Client: The target is the DUF3558 domain-containing protein from Amycolatopsis: MDPCSLLDPADRSTAGLNVLGVAKEINGARACDWTVPATFGVTITVDERNGLADLEVARKTATKTKVGGRDALKVADKKAADGTCAVLLGMGEKASVQIDVSNTNFTDTPLACERAVTVAGLAEPKLP

The starting antibody Fv, numbered sequentially along each chain, is: VH: EVQLVESGGGLVQPGGSLRLSCAASGFSILGYAIHWVRQAPGKGLEWVAAISAIMGVTYYADSVKGRFTISADTSKNTAYLQMNSLRAEDTAVYYCSRESSDEGFAVWGQGTLVTVSS VL: DIQMTQSPSSLSASVGDRVTITCRASQDIYKYVAWYQQKPGKAPKLLIYSASNLYSGVPSRFSGSRSGTDFTLTISSLQPEDFATYYCQQYNVYPYTFGQGTKVEIK

Predicted complex (target, then binder):
Amino acid sequence: MDPCSLLDPADRSTAGLNVLGVAKEINGARACDWTVPATFGVTITVDERNGLADLEVARKTATKTKVGGRDALKVADKKAADGTCAVLLGMGEKASVQIDVSNTNFTDTPLACERAVTVAGLAEPKLP
Amino acid sequence: EVQLVESGGGLVQPGGSLRLSCAASGFSILGYAIHWVRQAPGKGLEWVAAISAIMGVTYYADSVKGRFTISADTSKNTAYLQMNSLRAEDTAVYYCSRESSDEGFAVWGQGTLVTVSS
Amino acid sequence: DIQMTQSPSSLSASVGDRVTITCRASQDIYKYVAWYQQKPGKAPKLLIYSASNLYSGVPSRFSGSRSGTDFTLTISSLQPEDFATYYCQQYNVYPYTFGQGTKVEIK
């Protein structure tokens, strides 16, 4: 699955990400990165080897939630308050998609989470 | 019914300012990118600006950067185009449009005419 | 910026003719091309999106195709109501850009 294809042009426009995504590989998983200069960045990673249960490292910073009808985790380190937030979407028991948002000013973690949830909502309908 | 209605066009002198409005109904502008597209008399279409209200991000064509500001008021479900330092080449019909799914511009307003003339 | 080079700039055709209009993108834009019809004094109307998908309510005589960065709008049997100007547009990335238009005149 190509992570850069999870947001079509309308999704990118809604998300303020109407720049070209940069394909990359993170720890053997395919990813796509969008950078809005001086504002924020988004990375979508498709992990075909690890489901939500395999990602237990996030439990103390994680909140269970739903995106669409899909099981999800919202992950932020509230103590670090570093302007980053992730949303993890399940793809069955053995795969997941991770949306990472990082604000360039390294502040406003609540905003980073709102941005992450928004992007996750745009990507989720594309998942099996 | 999904609709966009532009207003605020008129005659203005070079160097002047004008604010256009794009009132939306049948959907929330918070969920979509809103665009301005213009067409000079007898000419083709030119994309001008876009806003993502939910993400707080704006984009502009080079021809208007620094002079035009796109904004949104989600409580009024309305987007705006503030046009400053107007020039004769800004004379056009201004349309607002909504981008939907992968469909490009399926929803257009009727247009509002801006004339920049001495 | 991505240039959309549209041709021809104008054409004359008879009712029933097959009409073909082309656009070339200056770089890869995948399938994200739309085609619009515009009549004098009216806003553009969407005909085709994603290079080949017919928009709802558009007559089936309109079709679109893609070969690499070359895109084509075809009207299989021109009708009197098809007298208009047609524009292609890329919507892959900002700035969105339009072709210069093709004016279709009925003989």

Consultant: Every structure and outcome here is computed, not measured.

Client: Is light-chain Y94L bad news for binding?

Consultant: Yes, predicted binding suffers. Tyr94, in CDR-L3, hydrogen-bonds to target Ser13 and, through its backbone, to Asn18, which it also rests against. The leucine variant cannot be placed reliably, but losing the ring and hydroxyl is a plausible cause.

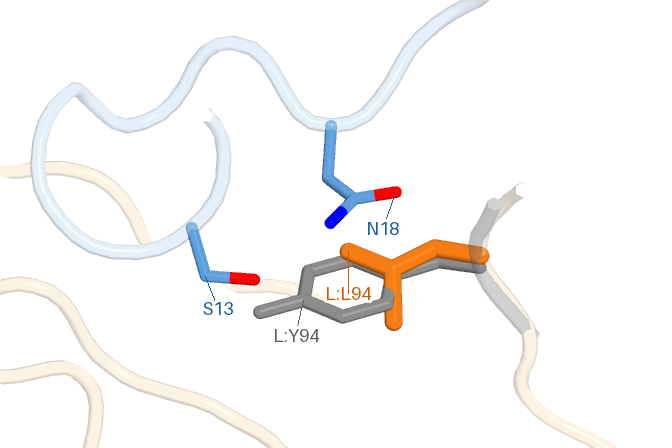
Light-chain Y94L overlaid on the earlier pose near target Ser13 and Asn18, with the old side chain gray, the new one orange and target residues blue. Throughout, dashed lines are the polar contacts of just the one model drawn; a bond that most other predictions lack is treated as absent in the text.

Client: Would heavy-chain S52H be preferred over the best design so far?

Consultant: No, it is predicted to bind far worse. Ser52, in CDR-H2, hydrogen-bonds to the backbone of target Thr14. Histidine yields no dependable model, perhaps because its ring cannot fit so close to the target's main chain.

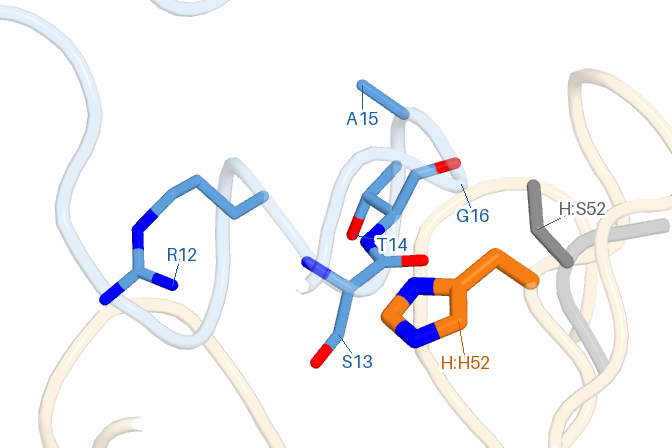
Heavy-chain S52H overlaid on the earlier pose beside target Arg12 through Gly16.

Client: Is heavy-chain G31K likely to make the binder stickier?

Consultant: Yes, predicted binding improves, and Lys31 is carried forward. Gly31, in CDR-H1, only grazes target Thr14, whereas Lys31 hydrogen-bonds to it through its backbone. Replacing flexible glycine may steady the loop, although a few contacts elsewhere disappear.

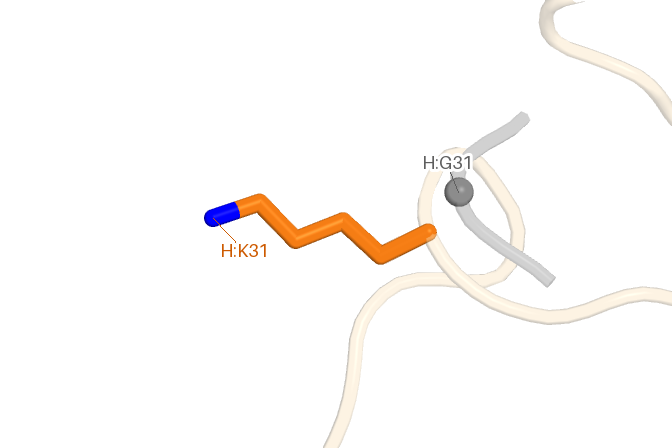
Heavy-chain G31K, with no target residue close enough to draw.

Client: Are heavy-chain H35R and Y59E together bad news?

Consultant: Yes, predicted binding falls sharply. His35 sits at the edge of target Ser13, while Tyr59 lies against Gly16 and Asn18 and hydrogen-bonds to the Gly16 backbone. The variant has no trustworthy placement. Crowding or poorly accommodated charges could be responsible, but neither replacement can be singled out.

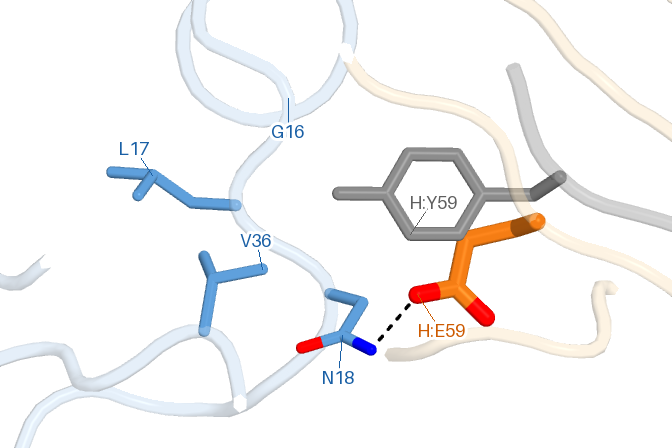
Heavy-chain Y59E near target Gly16, Leu17, Asn18 and Val36.

Client: Would heavy-chain E99D with S100L be preferred?

Consultant: No, the best design so far is predicted to bind better. In CDR-H3, Asp99 keeps the hydrogen bond to target Ser13 but loses glutamate's packing against Ala10, probably through shorter reach. Leu100 only brushes Ala10, as serine does. Contacts gained elsewhere apparently do not compensate for the pair.

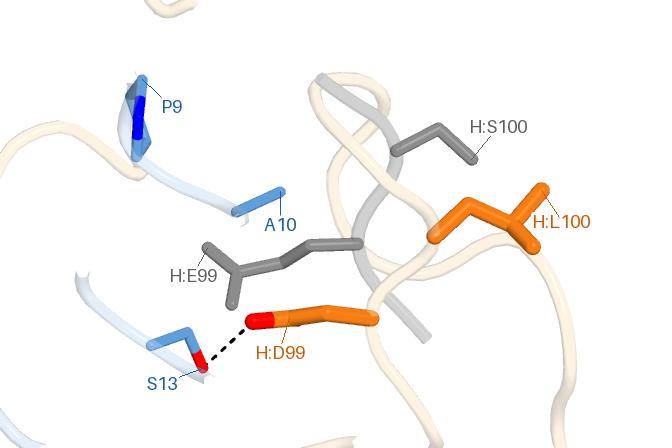
Heavy-chain E99D and S100L near target Pro9, Ala10 and Ser13.

Client: Is heavy-chain K31D likely to make it stickier?

Consultant: No, predicted binding is about the same, so Lys31 stays. Aspartate keeps the backbone hydrogen bond to target Thr14, and heavy-chain Ser101 gains one to Asp8. Charge seems to matter little at position 31.

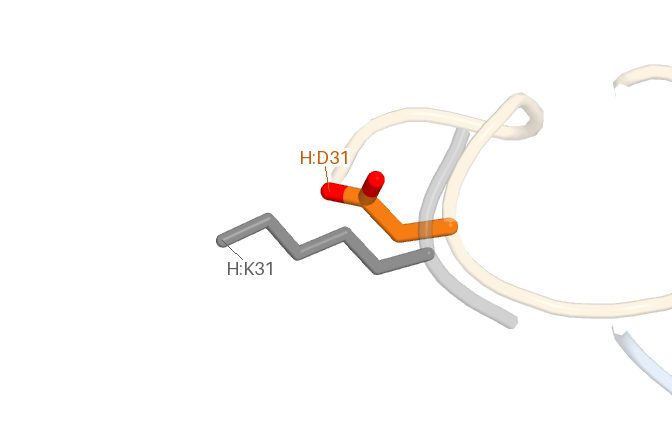
Heavy-chain K31D, with no target residue near enough to show.

Client: Do heavy-chain L30G and S101D spell trouble?

Consultant: Yes, predicted binding weakens. Neither residue at position 30 makes lasting contact with the target. Asp101 preserves serine's main-chain hydrogen bond with target Ala10, but puts a negative charge near Asp8. Repulsion may contribute, as may a floppier CDR-H1 with glycine.

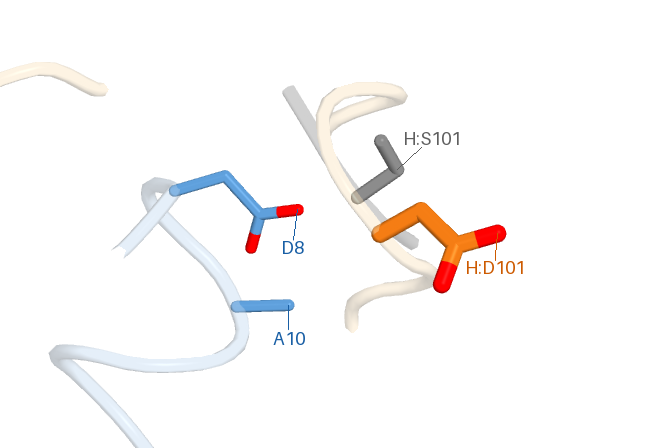
Heavy-chain S101D near target Asp8 and Ala10.

Client: Would heavy-chain T58P with S101R engage the target better?

Consultant: Yes, the predictions say so, and both are kept. Arg101 trades the main-chain bond with target Ala10 for a salt bridge to Asp11 and a hydrogen bond to the Leu122 backbone. Pro58, like threonine, has no consistent contact. Arginine is the likelier contributor, though it is not tested alone. The gain comes despite Arg101 nearing target Lys126, heavy-chain Asp102 nearing target Asp8, and Lys31 losing its bond to Thr14.

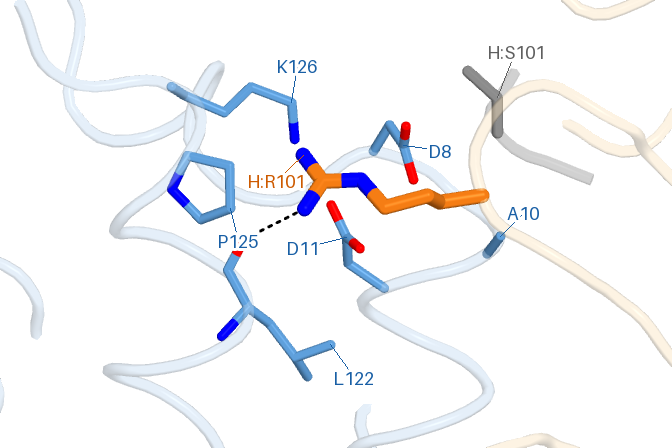
Heavy-chain S101R among target Asp8, Ala10, Asp11, Leu122, Pro125 and Lys126.

Client: Is heavy-chain Y59S likely to make it stickier?

Consultant: Yes, predicted binding rises, and Ser59 joins the best design so far. Tyrosine's hydrogen bond to the target Gly16 backbone gives way to one from serine to Asn18. A compact hydroxyl seems to suit this target loop better than a large ring.

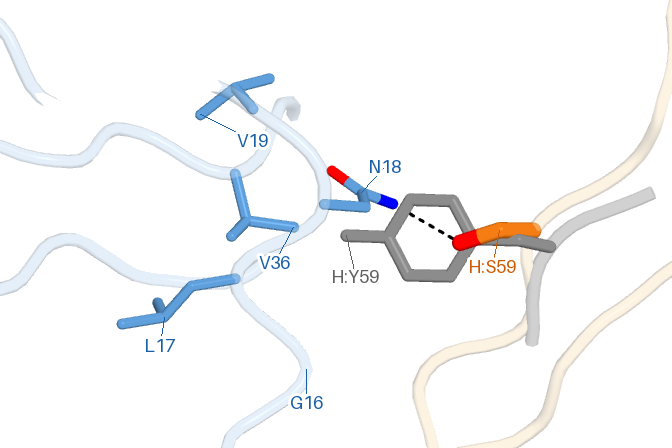
Heavy-chain Y59S near target Gly16, Asn18, Val19 and Val36.

Client: Is heavy-chain I54Q bad news?

Consultant: Yes, predicted binding drops steeply. Ile54, in CDR-H2, nestles against target Thr118, whereas glutamine merely skims Thr14 and Thr118. This helical surface appears to favor a nonpolar partner over a flexible amide.

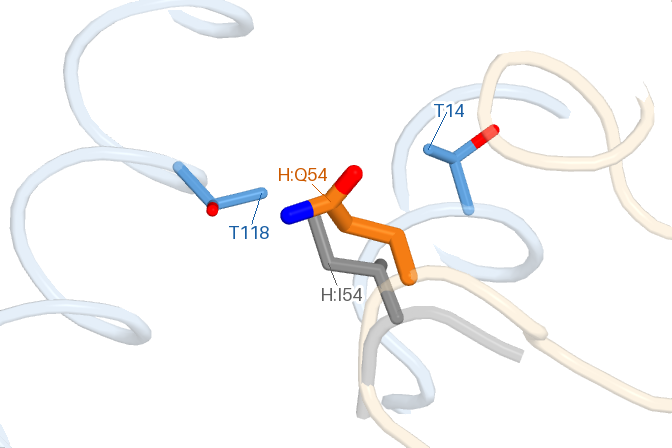
Heavy-chain I54Q near target Thr14 and Thr118.

Client: Would heavy-chain H35A with light-chain Y94Q be preferred?

Consultant: No, predicted binding is much weaker. Ala35 loses histidine's marginal contact with target Ser13. Gln94 still lies against Asn18 but lacks tyrosine's hydrogen bond to Ser13, and the bond from heavy-chain Ser59 to Asn18 also goes. This fits Tyr94 being important, though H35A may share the blame.

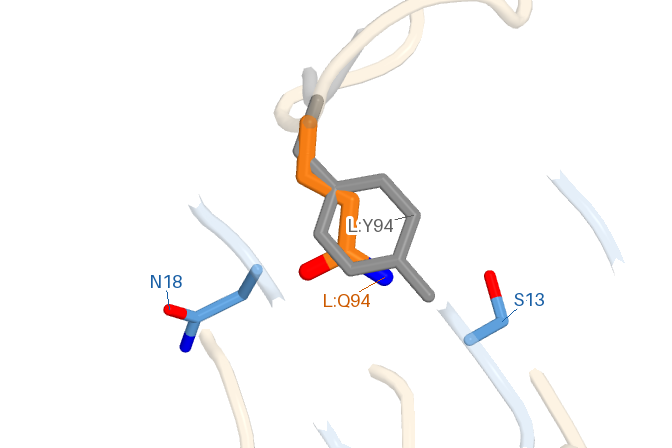
Light-chain Y94Q near target Ser13 and Asn18.

Client: Are heavy-chain P58D and E99N likely to make it stickier?

Consultant: No, likely far less sticky, by prediction. Position 58 only grazes target Asn18 either way. Asn99 gives up both the packing on Ala10 and the hydrogen bond to Ser13. Glutamate's length and charge probably matter, although removing proline could also hurt.

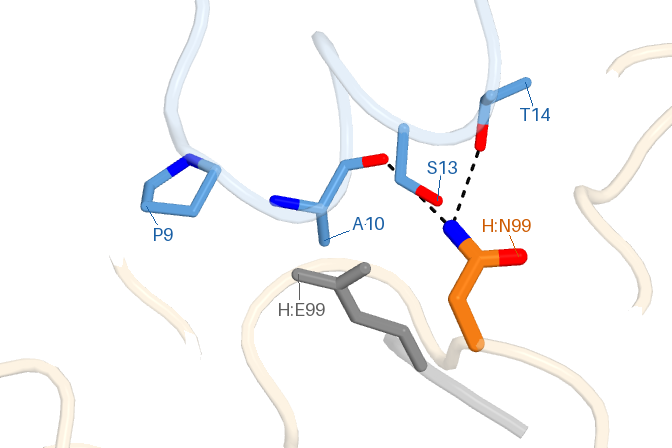
Heavy-chain E99N near target Pro9, Ala10, Ser13 and Thr14.

Client: Is heavy-chain S52P bad news?

Consultant: Yes, predicted binding suffers badly. Ser52 here hydrogen-bonds to the backbone of target Thr14 and Gly16, while proline only presses against Gly16. Heavy-chain Ala53 picks up contacts with Thr14, but Met55 loses its packing against target Ala15, Arg115 and Thr118, suggesting that the loop shifts.

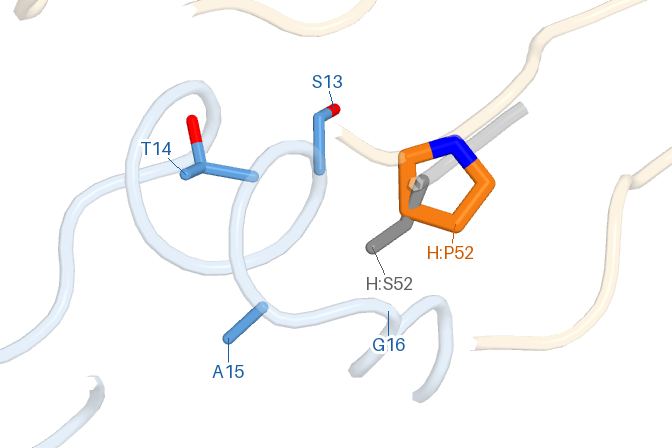
Heavy-chain S52P beside target Ser13 through Gly16.

Client: Would heavy-chain S100A with light-chain Y96V be preferred?

Consultant: Yes, the pair is predicted to bind better, and both are kept. Ala100 only brushes target Ala10, like serine, and Val96 gives up tyrosine's hydrogen bond to Ser13, so their own contacts don't explain it. The benefit may be indirect: heavy-chain Glu99 gains a hydrogen bond to the target Ala10 backbone, and light-chain Asn92 gains one to Arg12.

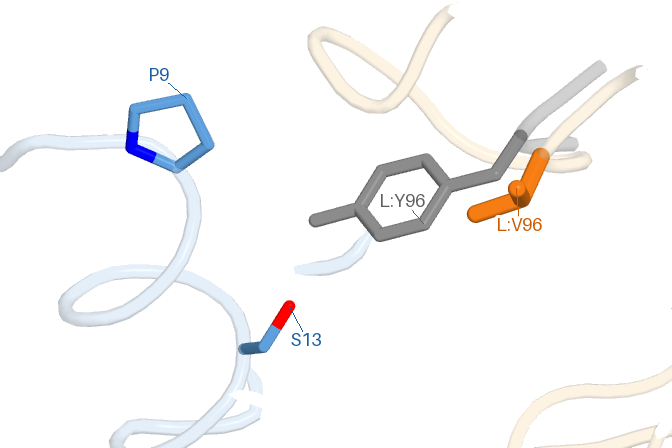
Light-chain Y96V near target Pro9 and Ser13.

Client: Is heavy-chain S52Q likely to make it stickier?

Consultant: No, predicted binding is far weaker, and the complex cannot be modelled with confidence. Glutamine can donate hydrogen bonds, but is probably too long to reproduce serine's bond to the target Thr14 backbone. With histidine and proline also faring poorly, this position seems to need a small hydroxyl.

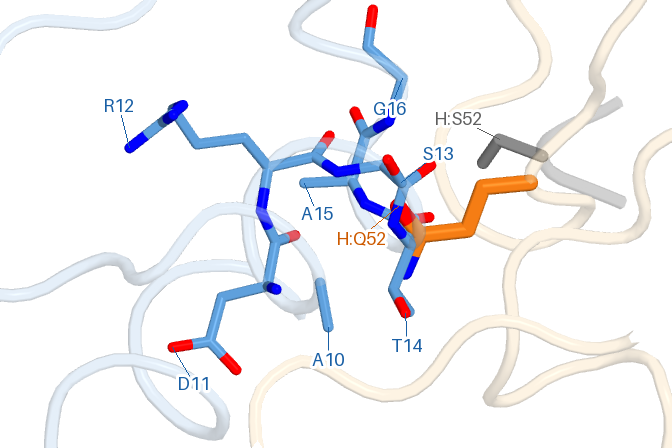
Heavy-chain S52Q overlaid on the earlier pose beside target Ala10 through Gly16.

Client: Which design is best overall?

Consultant: The one with heavy-chain G31K, T58P, Y59S, S100A and S101R, plus light-chain Y96V. It is predicted to bind far better than the start, with a confidently modelled interface: VH: EVQLVESGGGLVQPGGSLRLSCAASGFSILKYAIHWVRQAPGKGLEWVAAISAIMGVPSYADSVKGRFTISADTSKNTAYLQMNSLRAEDTAVYYCSREARDEGFAVWGQGTLVTVSS VL: DIQMTQSPSSLSASVGDRVTITCRASQDIYKYVAWYQQKPGKAPKLLIYSASNLYSGVPSRFSGSRSGTDFTLTISSLQPEDFATYYCQQYNVYPVTFGQGTKVEIK

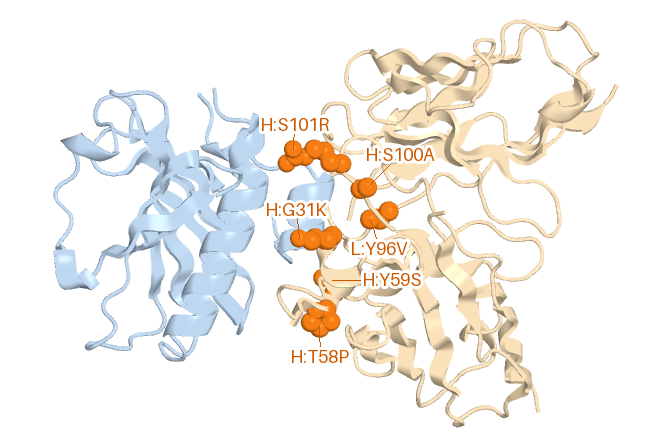
The final complex, with the target pale blue, the binder pale orange and changed side chains as orange spheres.

Client: What does this target want from a binder?

Consultant: The predictions favor polar partners along target Ala10 to Asn18, flanked by packing. On the heavy chain, that means small hydroxyls at Ser52 and Ser59, a long acid at Glu99 for Ala10 and Ser13, and probably a long basic side chain at Arg101 for Asp11. Nonpolar Ile54 and Met55 cover target Thr118, with Met55 also reaching Ala15 and Arg115.

On the light chain, Tyr94 engages target Ser13 and Asn18, and Asn92 bonds to Arg12. Tyr32 and Tyr91 lie against target Pro9, though Asn92, these two rings and heavy-chain Met55 are never varied.

The predictions disfavor bulk or proline at heavy-chain 52 and glutamine at heavy-chain 54, and they argue against replacing light-chain Tyr94. Less certainly, since those replacements come in pairs, they discourage shortening heavy-chain Glu99, changing His35 or putting an acid at 101.